An exposed β-strand edge poses a double chemical problem: its backbone needs hydrogen-bond partners, while the mixed hydrophobic and charged side chains around it need a matching surface. The target here, ADP-ribose pyrophosphatase from a Verrucomicrobiota bacterium, offered such an edge. The starting 72-residue minibinder paired its first strand with it and laid its second helix across the adjoining sheet.

Target: MGKKTKKLPDYELAGIETIARGVCILEGKLLLCRAKGGKTTYLPGGHIEFGETGREALCREIKEELGLEAKTGAFLGVVENAFLQKGKPHAEINLVYELFLDEKEARTATAQEDWIEFEWCPLAELGQAHVLPSVFEVLAENPHAHFEV

Starting binder: SEFDANGILRIPVFINYQRGGEDKVEAFEIRFSRKDFEELRKAGLNDDEIERLMVQYIRKAVRERRERILRQ

Folding the sequences together gives this model.
């Protein structure tokens, strides 16, 4: 009887409350999302569904929202938003990845869903783009920087 | 993120929360050894499987830190 390795834990536990986000920089500009009529922006992505990795979820969301095939690069970091609602703890965890789009296709892509808008924001202007959470600016500006604790 | 010269992968983690009506951030780093990843590969795990284990570890560490923060 051969030795059996223990199977990996069910990704369901890891993905139910987890969001995948992408940092896509083309020609010095960062891809940002905004809900139509909204003031704030955020990194593109969405919830990780049962049976998906964060990378699979990110690429699926890009296909759904922009109609583009995407690739992921480095895992850049984790951003959690933690809060209390009626005295109970709530959190959402953002897994942030490098995101690559074909430049030619990205130039002509349009939002595929009516509720969302996309914009390309020059990195020098991120402070004026109302990015939430604002730490997304830090990860976008320094995607490979080492962060000391 | 890449392994550094000492074989350490450093994953930055940011926890955003509010205290006293102010936005706060707790920043820290979770570290993984290249040797641990190499052992997992030798055990037959591919890159996706190794990343899933890493994410599970990060979720646990983040949950523990978040709970401490919100209880204060």
């Amino acid at each position: 009887m051969g030795k059996k390795t223990k199977k990996l834990p069910d990704y369901e536990l890891a993905g139910i409350e987890t969001i995948a986000r992408g940092v896509c920089i083309l020609e010095g500009k960062l891809l940002l999302c905004r809900a139509k009529g909204g003031k704030t922006t955020y990194l593109p992505g969405g919830h990780i569904e049962f049976g998906e990795t964060g990378r699979e979820a990110l690429c699926r969301e890009i296909k759904e929202e922009l109609g583009l095939e995407a690739k992921t690069g480095a895992f850049l970091g984790v951003v959690e938003n933690a809060f209390l609602q009626k005295g109970k703890p709530h959190a959402e965890i953002n897994l942030v990845y490098e995101l690559f789009l074909d430049e030619k296709e990205a130039r002509t892509a349009t939002a595929q869903e009516d509720w969302i808008e996309f914009e390309w924001c020059p990195l020098a202007e991120l402070g004026q783009a109302h990015v939430l959470p604002s730490v997304f600016e830090v990860l976008a500006e320094n995607p490979h920087a080492h962060f000391e604790v | 993120s890449e392994f550094d010269a000492n074989g350490i992968l450093r994953i930055p983690v940011f926890i955003n929360y509010q205290r006293g009506g102010e936005d706060k951030v707790e920043a820290f780093e979770i570290r993984f050894s290249r040797k641990d990843f190499e052992e997992l590969r030798k055990a037959g795990l591919n890159d996706d499987e190794i990343e899933r284990l890493m994410v599970q570890y990060i979720r646990k560490a983040v949950r523990e830190r978040r709970e401490r923060i919100l209880r204060q």

All structures and outcomes below were computed, so they are plausible predictions that no experiment has checked.

## Mutant 1

S1V/E51F/L53A/I58V altered three contacting residues: S1 hydrogen-bonded to the backbone of target F75, E51 formed a salt bridge with target R55, and I58 rested on target F75 and V78. The set was predicted to impair binding severely, leaving the starting design as the current lead. No reliable pose emerged to explain why.

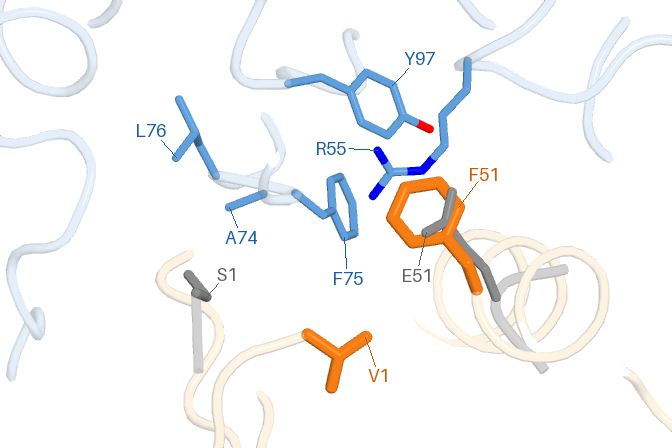
E51F and S1V, overlaid on the earlier pose near target R55 and F75, with old side chains gray, new ones orange and target residues blue. Throughout, dashed lines are the polar contacts of just the one model drawn; only those that persist from model to model count as bonds in the text.

## Mutant 2

Before Y17L/E29F/R52F/R66Y, E29 hydrogen-bonded to target H146 and R66 paired with target E80, while Y17 and R52 made only glancing contacts. Predicted binding was impaired. In a shifted pose, L17 met target A82, F29 met target F147, and Y66 lay against target Y11 and A82. The added packing apparently did not repay the lost polar interactions.

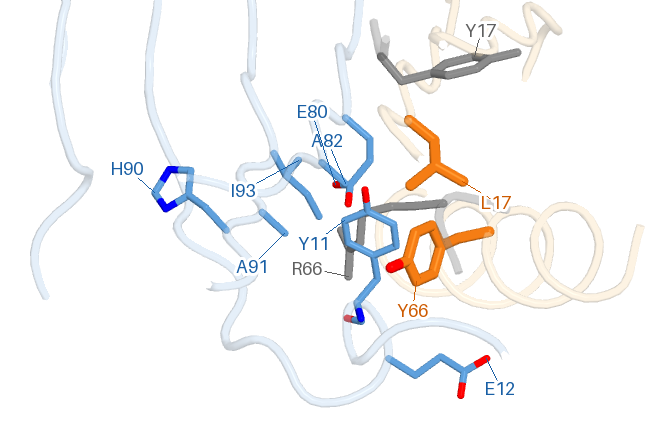
R66Y and Y17L beside target Y11, E80 and A82.

## Mutant 3

F14L/A43L/E49W changed two noncontacting helix residues and strand residue F14, which nestled among target V79, V135, L139 and F147. The mutations were predicted to impair binding. Leucine kept the backbone pairing but lost target V79 and L139, suggesting that it underfilled this hydrophobic patch.

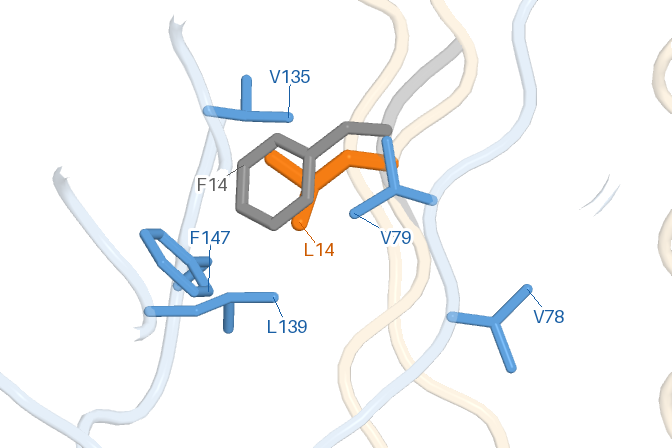
F14L among target V79, V135, L139 and F147.

## Mutant 4

F14H/F28M/R52W/L53R replaced the same phenylalanine, along with second-strand F28, which touched target V149. Modelled binding was greatly impaired. H14 kept its backbone bonds but packed only against target V135, and M28 made no lasting contact. A polar ring probably suited the patch poorly, though the other mutations may have contributed.

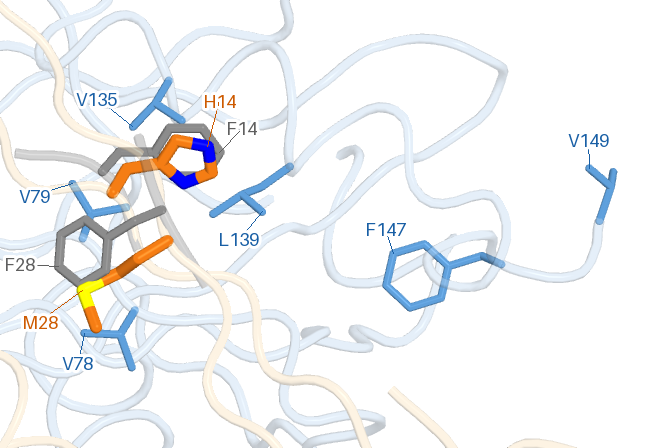
F14H and F28M near target V79, V135 and V149.

## Mutant 5

F14I/E29A/L70A varied F14 again, removed E29's hydrogen bond to target H146, and shortened L70, which lay against target L84 and P89. This was predicted to impair binding. The binder shifted, and I14 reached target V79 and V135 but not L139 or F147. Hydrophobicity without phenylalanine's reach seemed insufficient.

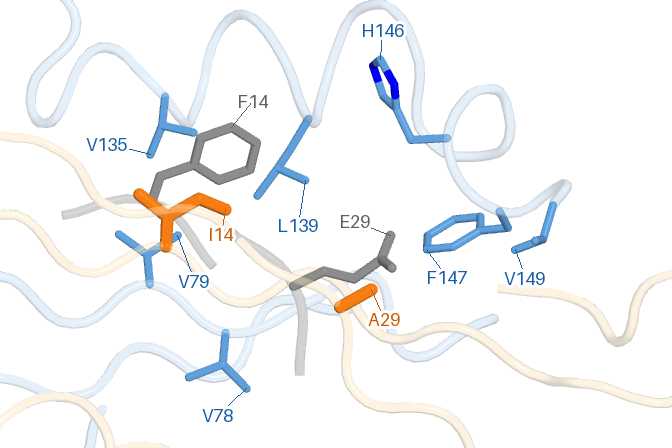
F14I and E29A near target V79, V135 and H146.

## Mutant 6

In V13F/R52F/Q56V, the original V13 sat on target V78, R52 grazed target T53, and Q56 had no regular partner. A large impairment of binding was predicted. F13 still touched target V78 and F52 found target P9 and Y11, but binder R59 lost its hydrogen bond to target T18. The new rings may have disturbed the helix's seating.

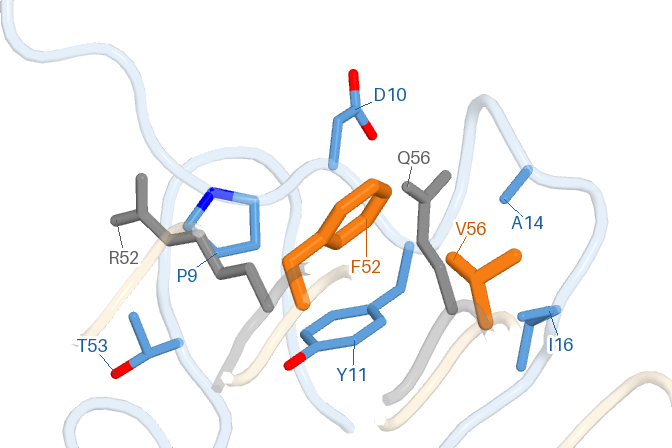
R52F and Q56V near target P9, Y11 and T53.

## Mutant 7

I11V/V13Y/F28Y/E51V replaced residues touching target F75, V78, V149 and R55, respectively. Together they were predicted to impair binding sharply. Y13 gained a hydrogen bond to target E80, but the pose moved, V51 disengaged, and binder V11 and M54 drew back from target F75. Uncovering that aromatic ring was a plausible cost.

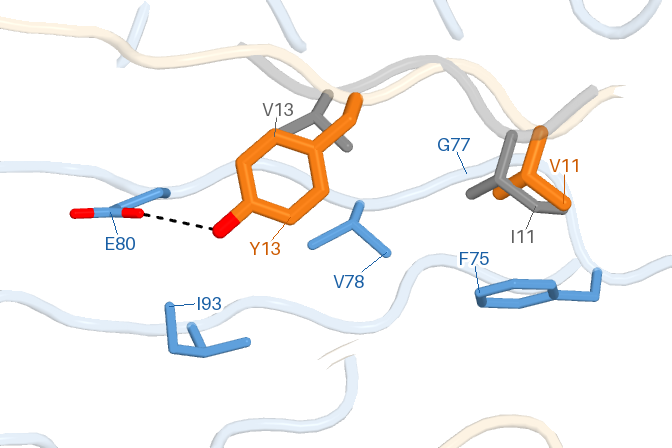
V13Y and I11V beside target F75, V78 and E80.

## Mutant 8

I15V/R52E/L53H/R66Y changed three residues with little or no target contact, plus R66, the partner of target E80. Computed binding was heavily impaired. Y66 preserved the packing against target E80, A82 and A91 without the salt bridge, which suggested that the charge mattered. Binder N16 also lost its hydrogen bond to target N81.

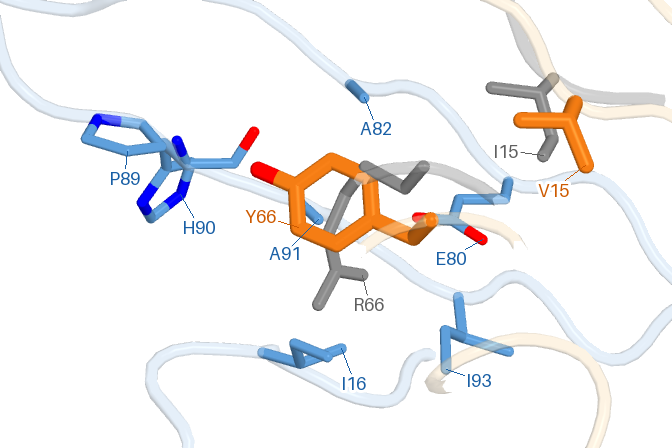
R66Y and I15V near target E80, A82 and A91.

## Mutant 9

I11T/N16R/L53W/I58P altered I11 and I58, both against target F75, and N16, which hydrogen-bonded to target E80, N81 and A82. The prediction was severely impaired binding. The binder could not be placed reliably, so contacts offered no explanation, although proline could well have disrupted the second helix.

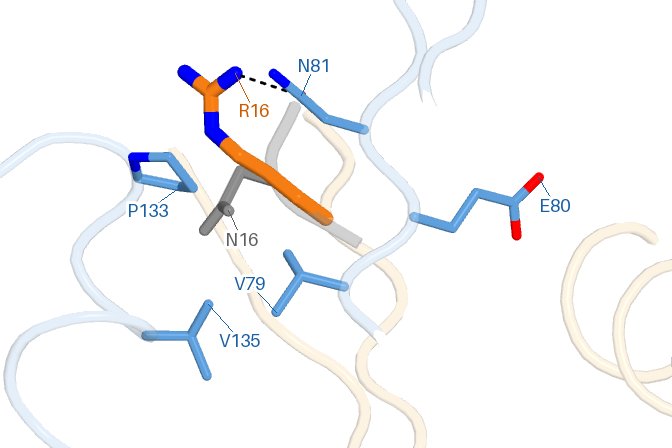
N16R near target V79, N81 and P133.

## Mutant 10

Of the residues changed in I15A/E49Q/E51L/L53F, only E51 had a firm partner, target R55. This mutant was predicted to impair binding greatly. L51 settled against target F75 and L95 in a shifted pose, and binder M54 lost target F75. The leucine may have rearranged existing packing more than it added to it.

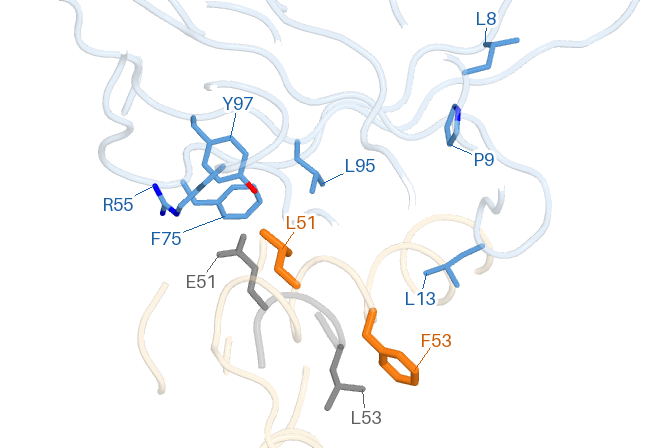
E51L and L53F near target R55, F75 and L95.

## Mutant 11

P12A/E49D/R59E/R66L removed a proline lying on target L76, G77 and F147, and arginines bonded to target T18 and E80. Predicted binding was strongly impaired. As the pose shifted, A12 lost target L76 and G77, and L66 could not form the salt bridge. Both losses were plausible causes; E59 kept the old contacts despite its reversed charge.

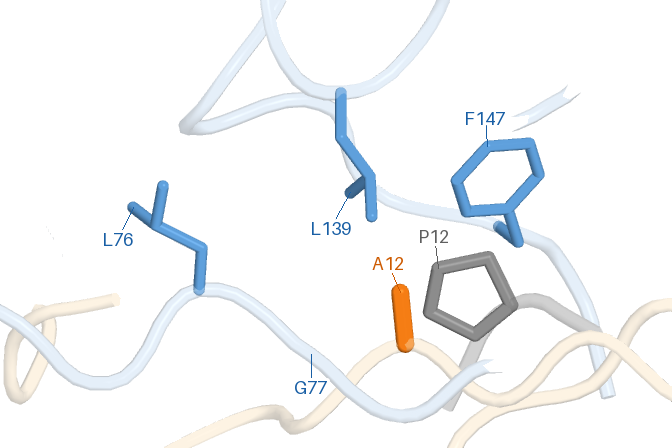
P12A beside target L76, G77 and F147.

## Mutant 12

N16Y/E51A/R66S replaced the polar partners of target N81, R55 and E80. It was predicted to impair binding by a wide margin. Y16 touched target N81 without hydrogen-bonding to it, A51 had no steady partner, and S66 hydrogen-bonded to target E80. Giving up both salt bridges was probably costly.

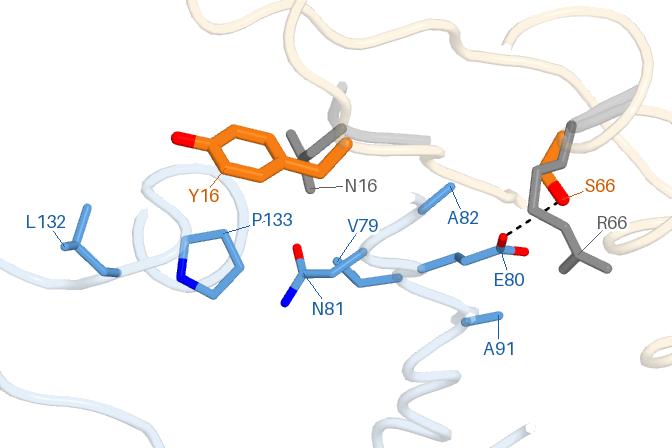
N16Y and R66S near target E80, N81 and A82.

## Mutant 13

E2D/N16L/E51D changed the unengaged loop residue E2 and, again, the partners of target N81 and R55. The combination was predicted to improve binding and became the current lead. In a shifted pose, L16 packed against target V79, N81 and P133, D2 hydrogen-bonded to the backbone of target F75, and D51 moved onto target T53. These gains apparently outweighed the lost salt bridge and the hydrogen bonds to target N81 and A82, though no mutation was tested alone.

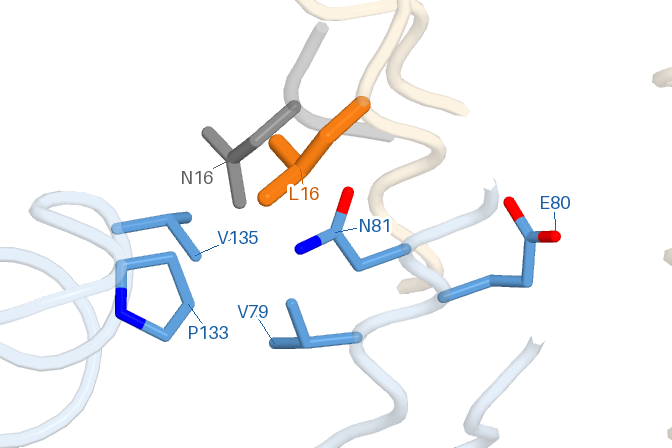
N16L among target V79, N81 and P133.

## Mutant 14

Q18E/F28I/D48A/R59K was built on that lead, in which Q18 and F28 were unengaged, D48 sat near target T53 and E56, and R59 contacted target T18 and I93. Predicted binding improved, and all four mutations were carried forward. A48 fitted against target G51 and E52, while K59 kept the arginine's contacts. Relief of repulsion between binder D48 and target E56 was a likely contributor.

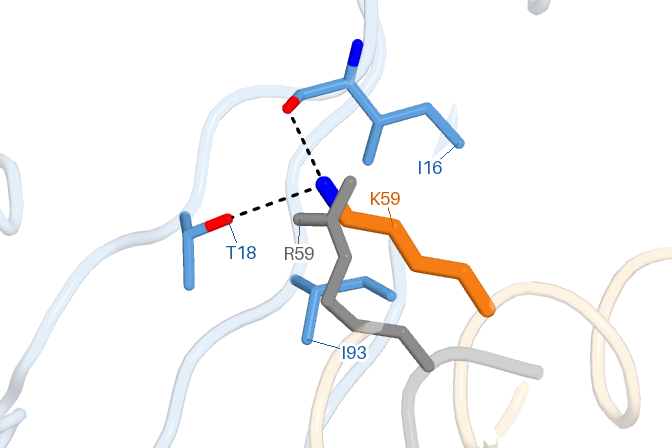
R59K beside target I16, T18 and I93.

## Mutant 15

I28W/K59D/R66S changed I28, which brushed target V149, and the basic residues facing target T18 and E80. Relative to the current lead, it was predicted to impair binding and was dropped. The pose moved, W28 disengaged, D59 scarcely reached target T18 and I93, and S66 offered target E80 only a hydrogen bond. This helix face seemed to prefer long, positive side chains.

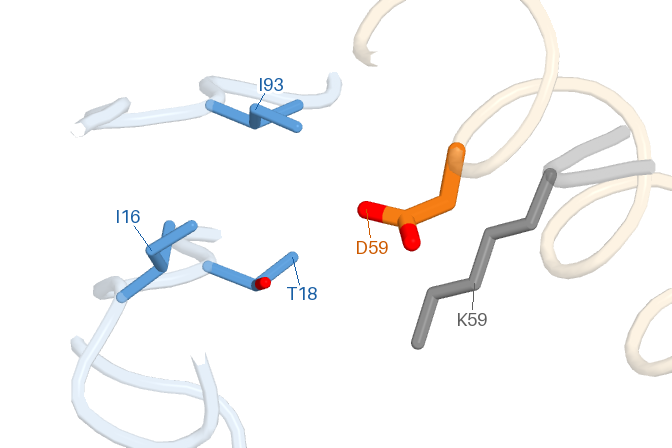
K59D beside target I16, T18 and I93.

## Mutant 16

G20D/N46S/V55I/V62A altered two noncontacting loop residues, plus V55 against target L95 and V62 against target E80. These mutations were predicted to improve binding and were kept. I55 spanned target T18 and L95, A62 still touched target E80, and binder K59 and R63 gained target L13 and I16, respectively. Redistributing bulk along the helix may have seated it more snugly.

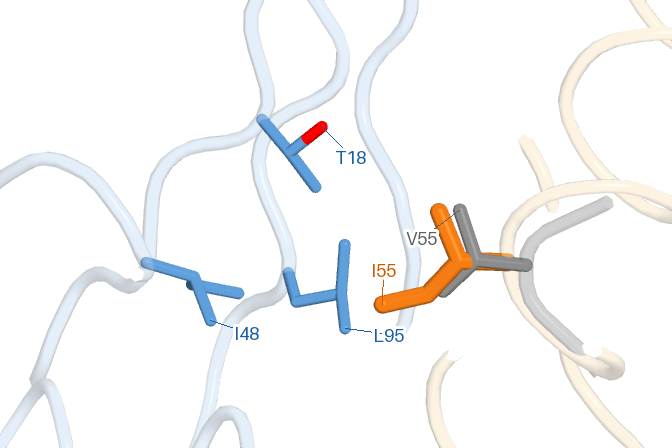
V55I among target T18, I48 and L95.

## What the predictions favored

Mutant 16, which also carried the mutations of mutants 13 and 14, was the best design overall, with predicted binding greatly improved over the start.

Final binder: SDFDANGILRIPVFILYERDGEDKVEAIEIRFSRKDFEELRKAGLSDAEIDRLMIQYIKKAARERRERILRQ

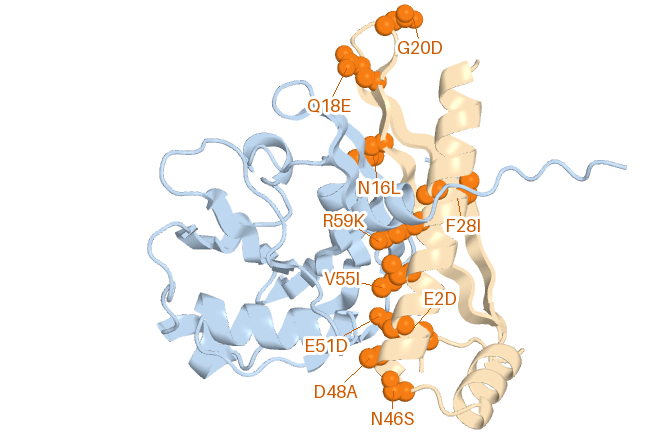
The final complex, with the target pale blue, the binder pale orange and side chains that differ from the start as orange spheres.

Because mutations always came in groups, the preferences at single positions remained inferences. The predictions favored a binder strand paired with the backbone of target V78 and E80, carrying proline at 12, a compact valine at 13, phenylalanine at 14 for the patch around target V135, and leucine at 16 toward target P133. Hydrophobic I11, M54 and I58 covered target F75 and V78, and I55 reached target L95.

Around this core, they favored long, basic side chains at binder 59, 63 and 66, the first hydrogen-bonding around target T18 and the others pairing with target E80. Aspartate suited binder 51, beside target T53, and binder 2, which in the final design held the salt bridge to target R55. Small, neutral alanine suited binder 48 and 62. The changes to avoid, on these predictions, were shrinking F14, putting an aromatic ring at 13 or a hydrophobic residue at 51, placing acids at 48 or 59, neutralizing R66, and introducing proline into the second helix.